Sixteen Questions on a Nanobody Interface: DUF551 Domain-Containing Protein

Target, DUF551 domain-containing protein: MTTDWKSVNDEMPEVGQRVEFFFAPKPDFIIEDTGIFQGYYVDEDGKEWKDMHIFTGDSGGWLTGDVTHWKPLQQKGK
Starting nanobody, numbered sequentially along the chain: QVQLVESGGGSVQAGGSLRLSCAASGNTSSIKTMGWFRQGPGKEREGVASINRRIGRTYYTDSVKGRFTISQDNAKNTIYLQMNSLKPEDTAMYFCAGAHFRSFDYLDPELWDYWGRGTQVTVSS

The two are predicted to dock like this:
């Protein structure tokens, strides 16, 4: 387990930041992907739902409130 | 101890409409997302539509978009599927499902924990 994963309860990425992330939609079933933090869901009344954090994954999917951990996406050779 | 009970299935001619209902009972507070799946003869179960119970956001598979509408009545712990412009290829056993996740575009059956027994929909030419 690396020490560079960040919990969504402690810190969030910047909107538009590319990240690695994972979530566990059910016990013993972990999905890991790369993608973009899109911000938070805002309803029709303009209310922002901060526990409904939106990540879009490169493998598809629009994860809303389910991601638990993330880290900045690192590229080889920077 | 969750129970999902579907109703409203039946036979209609192509172009017709049906409305399915699914009542949830038991310890349902952990169910964040509900949805509809279907299984045609000799096919794998596939996702049709989902709704996030808290915020009401919906998602549809492409083949039903514009024809089917998922909705909910949280006071009754019930979701609905209004099916319009029905086609013979919509013939299937329709299942209500519930999940602990909050995302609404996630129609993979492996991620859903609770299932009803299904209701048959048959669309004839």
């Amino acid at each position: 387990m690396t020490t560079d994963w960040k919990s969504v309860n402690d810190e969030m990425p910047e909107v538009g930041q590319r990240v690695e992330f994972f979530f566990a939609p059910k016990p013993d079933f972990i999905i890991e992907d790369t993608g973009i933090f899109q911000g938070y869901y805002v309803d029709e009344d303009g209310k922002e739902w901060k526990d409904m954090h939106i990540f879009t994954g490169d493998s598809g999917g629009w994860l809303t409130g389910d991601v638990t951990h993330w880290k900045p996406l690192q590229q080889k050779g920077k | 101890q969750v129970q999902l009970v579907e109703s409203g299935g039946g036979s209609v001619q192509a172009g017709g409409s049906l409305r399915l209902s699914c009542a949830a009972s038991g310890n349902t507070s952990s169910i964040k997302t509900m949805g509809w799946f279907r299984q045609g003869p000799g096919k794998e179960r596939e996702g049709v539509a989902s709704i996030n119970r808290r915020i009401g956001r919906t998602y549809y598979t492409d083949s039903v978009k514009g024809r089917f509408t998922i909705s909910q009545d949280n006071a009754k712990n019930t979701i609905y599927l209004q099916m319009n412009s029905l086609k013979p290829e919509d013939t299937a056993m329709y299942f209500c499902a519930g999940a602990h996740f909050r995302s609404f575009d996630y129609l993979d059956p492996e991620l859903w924990d609770y299932w009803g027994r299904g209701t048959q929909v048959t669309v004839s030419s």

Everything said here about structure, binding and outcome comes from computer prediction; none of it has been measured.

Q: The first candidate makes two changes in the binder's CDR3 loop, R102->K/F104->P. Does the R102->K/F104->P variant still hold onto the target as well as before?

A: Yes, and even better, by prediction. R102 starts with a salt bridge to the target's D51 and a side-chain hydrogen bond to that residue's backbone. K102 gives up both, but its side chain now hydrogen-bonds to the backbone of G65, and it still packs against M52 and G65. Its own backbone keeps a hydrogen bond to D66. F104 had packed on W62 and T64; P104 touches nothing steadily. These contacts do not explain the gain, and the pair cannot be split. Both changes enter the baseline.

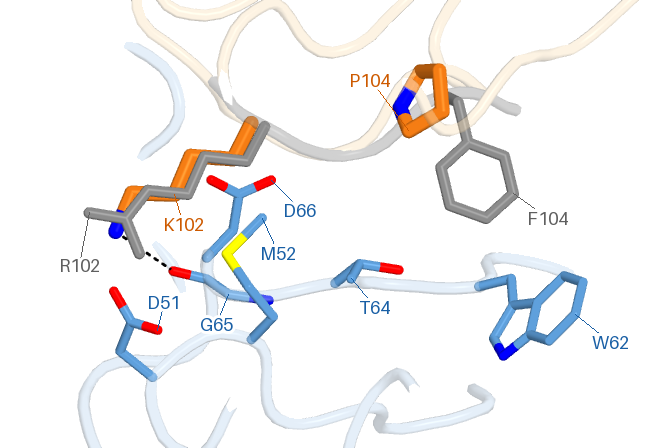
Close-up of R102->K/F104->P near the target's D51, M52, W62, T64, G65 and D66, with old side chains in gray, new ones in orange and target residues in blue. Here and below, any dashes link polar atoms that lie close in one sampled model; a bond that most other predictions lack is treated as absent in the text.

Q: Staying in CDR3, is there any binding benefit from F101->Y/L111->V?

A: None is predicted. It's a liability. Y101 packs on the target's F23 and D66, where F101 only grazed D66, and V111 still covers P25 and F29 as L111 did. The losses fall on neighbors: Y106 leaves F23, D113 drops its salt bridge with K26, and K102 trades its hydrogen bond to G65 for a salt bridge with D51. Losing the attraction between D113 and K26 may contribute, though the two changes cannot be told apart. The baseline stays as it was.

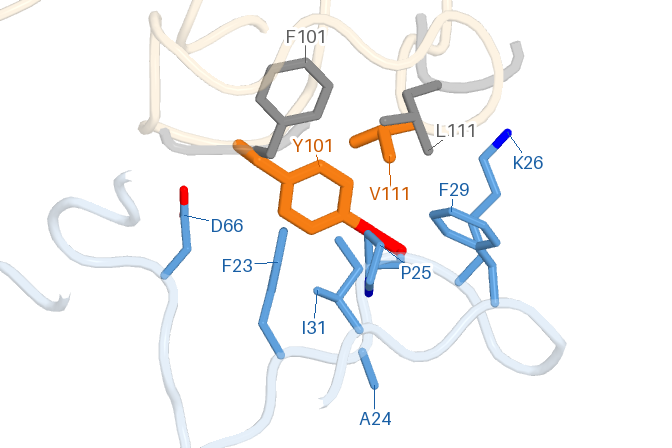
Close-up of F101->Y/L111->V near the target's F23, A24, P25, K26, F29, I31 and D66.

Q: The next candidate pairs a CDR2 change with one near the end of CDR3. Tell me whether the I55->F/D113->M variant gains or loses affinity for the target.

A: It gains affinity, by prediction. I55 packed on the target's Y41 and M52; F55 covers both and reaches W49 as well. D113 held K26 through a salt bridge, while M113 packs on K26 and P27 instead. Nearby, E110 now packs on F29 and L111 on I31, though K102 leaves M52. A likely reason is that the larger, aromatic F55 suits a patch containing Y41 and W49, but M113 may share the credit. Both changes are carried forward.

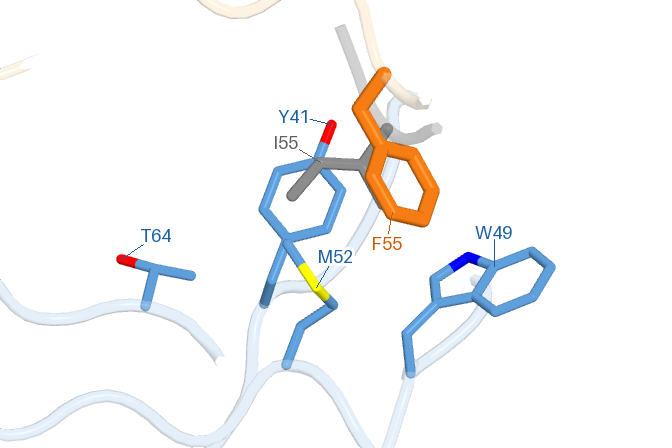
Close-up of I55->F near the target's Y41, W49, M52 and T64.

Q: R54 sits in CDR2, packed on the target's W49 and salt-bridged to D51; F101 in CDR3 packs on P25. Does R54->V/F101->I improve binding to the target?

A: No, it makes predicted binding much worse. V54 has no steady contact with the target, so both of R54's interactions vanish. I101 still packs on P25 and adds D66. K102 regains M52, but R57 comes away from Y41. Valine carries no charge to pair with D51, which probably matters here, although I101 changed at the same time. The candidate is dropped.

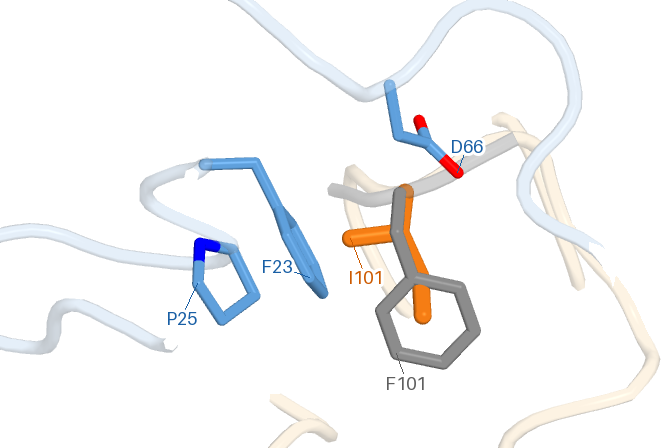
Close-up of F101->I near the target's F23, P25 and D66.

Q: R57, also in CDR2, packs on the target's Y41 and hydrogen-bonds to T64. Say whether R57->D raises binding.

A: It doesn't; it lowers it, according to the prediction. D57 merely brushes Y41 and no longer bonds to T64. With only one change made, the loss belongs to this position. Aspartate's side chain is much shorter than arginine's, which plausibly leaves Y41 poorly covered. R57 remains in the baseline.

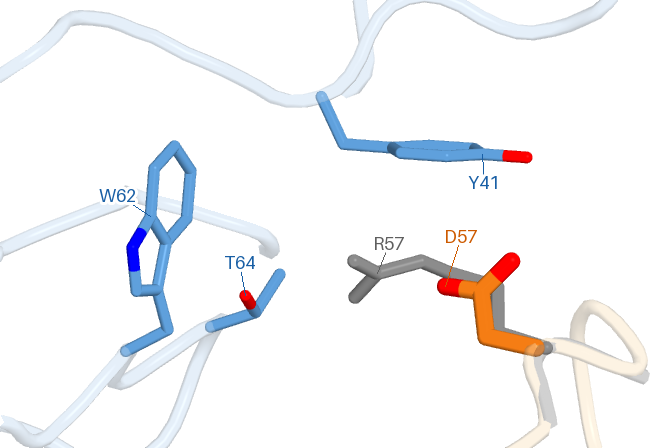
Close-up of R57->D near the target's Y41, W62 and T64.

Q: This candidate joins CDR2 and CDR3 changes. Does the R54->F/E110->L variant still hold onto the target as well as before?

A: No, it is predicted to hold on far less well. F54 finds no steady contact, so the packing on the target's W49 and the salt bridge with D51 are gone. L110 keeps what E110 had: a hydrogen bond from its backbone to K26 and packing on F29. F55 shifts from W49 toward T64, and K102 picks up M52. Phenylalanine is bulky but uncharged, so it cannot replace the attraction to D51; that is the likelier source of the loss, not a proven one. Neither change is kept.

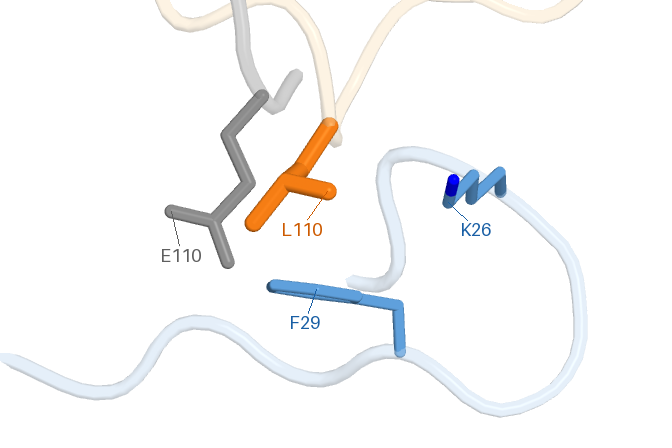
Close-up of E110->L near the target's K26 and F29.

Q: Is there any binding benefit from F55->M/K102->E, one change in CDR2 and one in CDR3?

A: None is predicted. It's a liability. M55 still packs on the target's Y41, W49 and M52, and adds T64. E102 packs on M52 and G65 and keeps its backbone hydrogen bond to D66, but the side-chain hydrogen bond to G65's backbone is lost. One plausible cause is charge: glutamate is negative, and the target's D51 and D66 are close by. The baseline keeps F55 and K102.

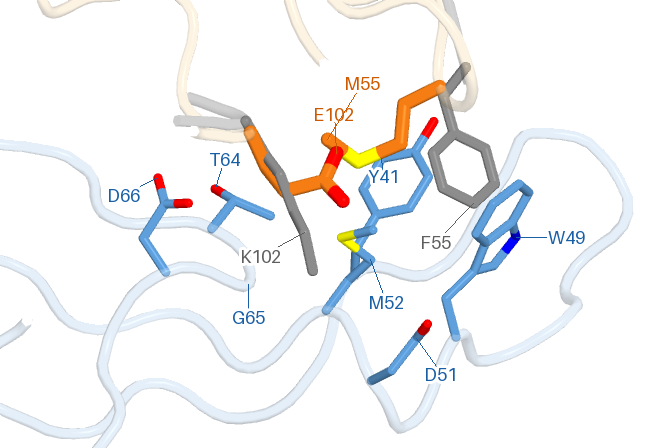
Close-up of F55->M/K102->E near the target's Y41, W49, D51, M52, T64, G65 and D66.

Q: Two CDR3 positions change together here. Tell me whether the K102->S/W112->F variant gains or loses affinity for the target.

A: It loses affinity, by prediction. S102 retains only the backbone hydrogen bond to the target's D66; the lysine's packing on G65 and its side-chain hydrogen bond there both go. W112 had only grazed K26, and F112 makes no steady contact. Serine's much shorter side chain probably accounts for part of the loss, though W112 changed too. Both changes are set aside.

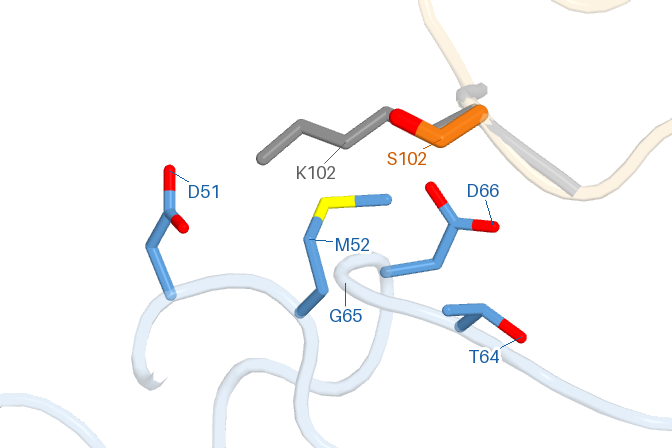
Close-up of K102->S near the target's D51, M52, T64, G65 and D66.

Q: S103 in CDR3 hydrogen-bonds through its side chain to the backbone of the target's T64, and bonds to D66 as well. Does R54->P/S103->L improve binding to the target?

A: No, it makes predicted binding much worse. The model cannot place P54 or L103 with any certainty, so their new contacts can't be read. What is at stake is clear from the baseline: R54's hold on W49 and D51, and S103's hydrogen bonds. Leucine's side chain cannot hydrogen-bond and proline has no charge, so either change could do harm. The baseline is unchanged.

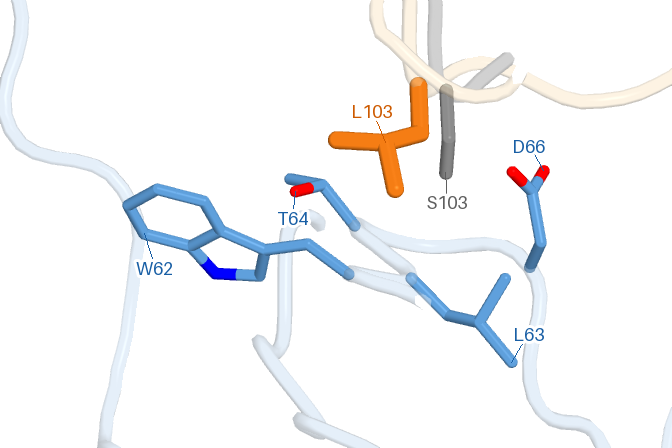
Close-up of S103->L near the target's W62, L63, T64 and D66.

Q: Say whether R54->Y/L111->M, spanning CDR2 and CDR3, raises binding.

A: It doesn't; it lowers it by a wide margin in the prediction. M111 keeps L111's packing on the target's P25, F29 and I31 and adds F23. Y54, however, has no steady contact, losing W49 and D51. R57 moves from Y41 to W62, K102 gains M52, and M113 leaves P27. Since M111 keeps its contacts, the missing positive charge opposite D51 is the more likely problem. Neither change is adopted.

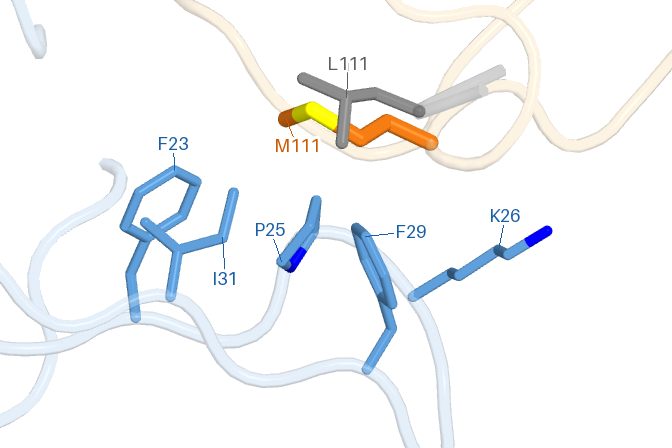
Close-up of L111->M near the target's F23, P25, K26, F29 and I31.

Q: One change here returns position 55 in CDR2 to its starting residue; the other trims CDR3. Does the F55->I/F101->A variant still hold onto the target as well as before?

A: No, it is predicted to hold on far less well. I55 still packs on the target's Y41, W49 and M52. A101 only skims P25 and D66, where F101 packed firmly on P25, and K102 gains M52. Alanine is probably too small to cover P25, but the smaller, non-aromatic I55 may also cost something. Both phenylalanines stay.

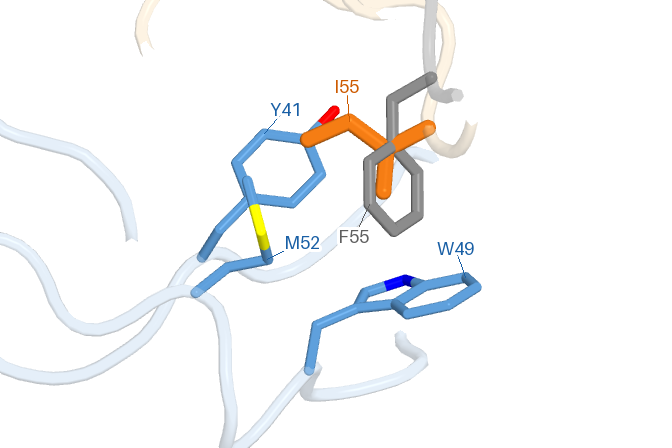
Close-up of F55->I near the target's Y41, W49 and M52.

Q: Is there any binding benefit from S103->R, a single change in CDR3?

A: None. It's a serious liability in the prediction. R103 has no reliable placement, so its contacts are unknown, while S103 had hydrogen bonds to the target's T64 and D66. Arginine is far larger than serine, and the likeliest explanation is that this spot lacks room for it. Here the loss can be pinned on position 103 alone. S103 stays.

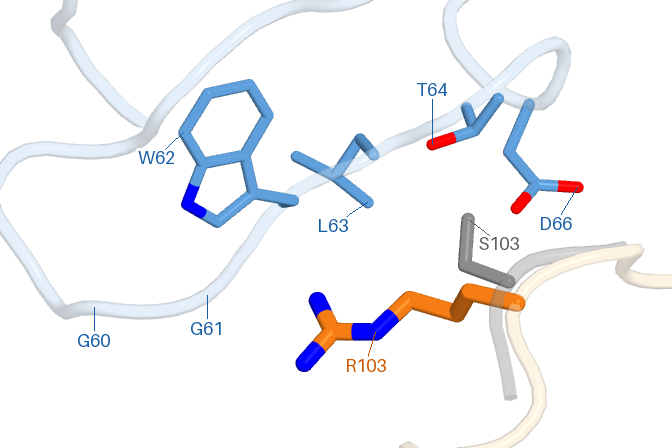
Close-up of S103->R near the target's G60, G61, W62, L63, T64 and D66.

Q: Y106 in CDR3 packs on the target's F23 and L63. Tell me whether the F55->L/Y106->G variant gains or loses affinity for the target.

A: It loses affinity, by prediction. L55 packs on the same Y41, W49 and M52 as F55, but G106 touches nothing steadily. K102 gains M52 and M113 leaves P27. Glycine has no side chain to cover F23 and L63, which probably hurts, though L55 could contribute. The baseline holds.

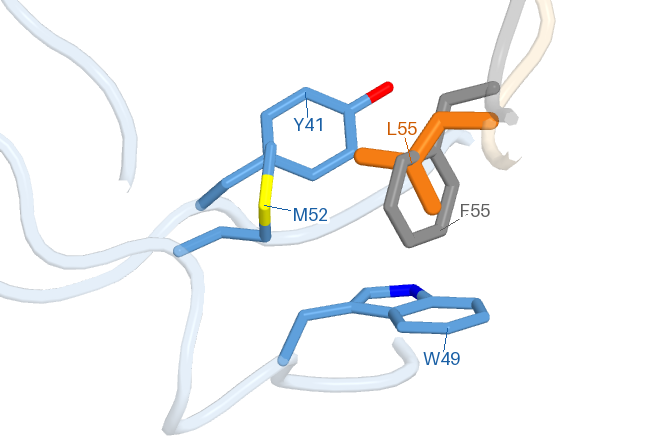
Close-up of F55->L near the target's Y41, W49 and M52.

Q: Does R57->F/D105->T, with one change in CDR2 and one in CDR3, improve binding to the target?

A: Yes, by prediction. F57 keeps the packing on the target's Y41 but gives up R57's hydrogen bond to T64. T105 still packs on W62, without D105's side-chain hydrogen bond to its backbone. Y106 now reaches I31. An aromatic ring beside Y41 may be favorable, but the contacts don't fully explain the gain, and the two changes share it. Both join the baseline.

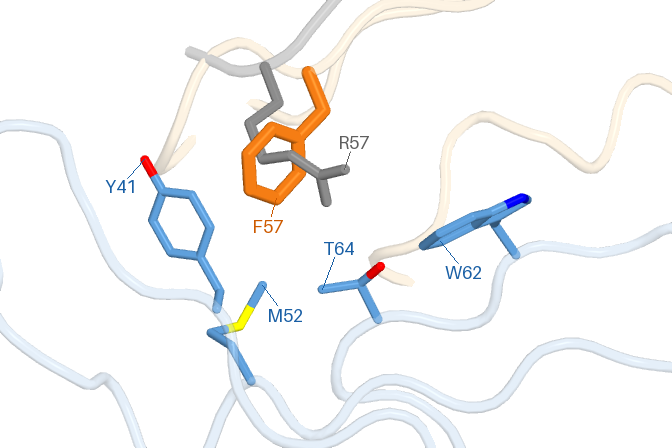
Close-up of R57->F near the target's Y41, M52, W62 and T64.

Q: Say whether R54->L/E110->Q, again pairing CDR2 with CDR3, raises binding.

A: It doesn't; predicted binding falls. L54 makes no steady contact, so the target's W49 and D51 lose their partner. Q110 keeps the backbone hydrogen bond to K26 but no longer packs on F29. Leucine, being uncharged, cannot form the salt bridge with D51, a probable but not isolated cause. R54 and E110 remain.

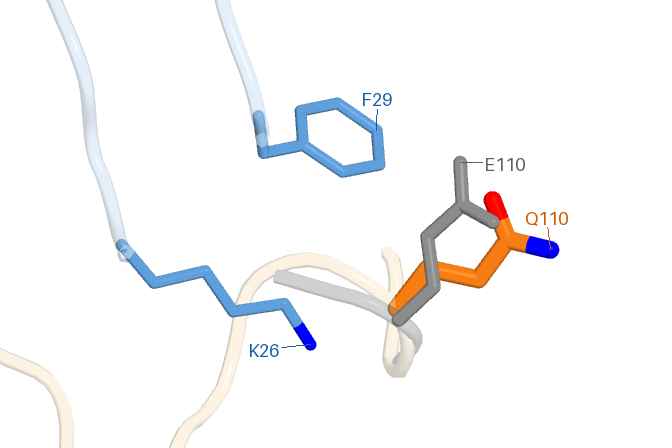
Close-up of E110->Q near the target's K26 and F29.

Q: A single CDR3 change comes next. Does the Y106->L variant still hold onto the target as well as before?

A: Yes, and even better, by prediction. L106 packs on the target's F23 and L63 as Y106 did, though it leaves I31, and neighboring L111 now packs on P25. Leucine is wholly nonpolar, which probably suits F23 and L63 better than a tyrosine with its polar hydroxyl. The gain belongs to this change alone, and L106 is carried forward.

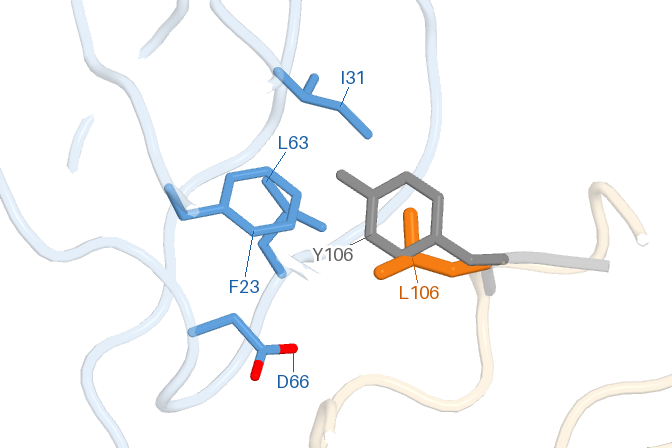
Close-up of Y106->L near the target's F23, I31, L63 and D66.

That last candidate is the overall best, predicted to bind far better than the start. It carries I55->F, R57->F, R102->K, F104->P, D105->T, Y106->L and D113->M.

Final nanobody: QVQLVESGGGSVQAGGSLRLSCAASGNTSSIKTMGWFRQGPGKEREGVASINRRFGFTYYTDSVKGRFTISQDNAKNTIYLQMNSLKPEDTAMYFCAGAHFKSPTLLDPELWMYWGRGTQVTVSS

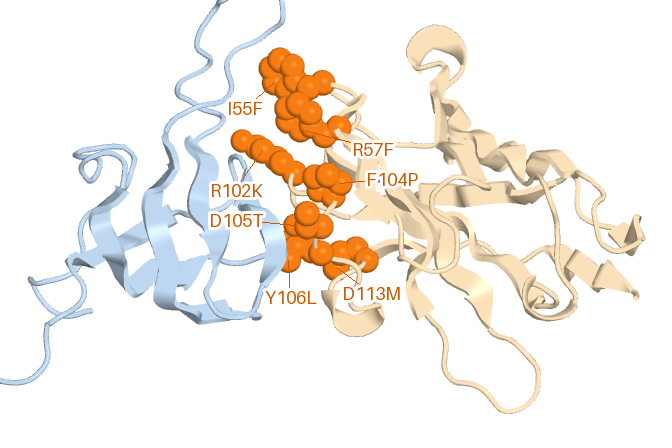
The whole final complex, with the target in pale blue, the binder in pale orange and the side chains that differ from the start as orange spheres.

What do the predictions favor against this target? In CDR2, keep arginine at 54, packed on W49 and paired with D51: valine, phenylalanine, proline, tyrosine and leucine all lost there, though always alongside a second change. Position 55 favors phenylalanine over Y41, W49 and M52; isoleucine, leucine and methionine appeared only in losing pairs. At 57, aspartate alone is harmful, while phenylalanine arrived in a winning pair.

In CDR3, position 103 wants a small, polar serine near T64 and D66; arginine alone is badly tolerated. Position 106 wants a nonpolar side chain on F23 and L63, with leucine better than tyrosine. Less certainly, 102 favors lysine over glutamate or serine, and 101 a phenylalanine on P25. Leucine at 111 covers P25, F29 and I31; valine and methionine there kept much of that packing, so their losing pairs don't settle the matter. The same doubt covers E110. Above all, avoid giving up the positive charge facing D51, or crowding the spot held by S103.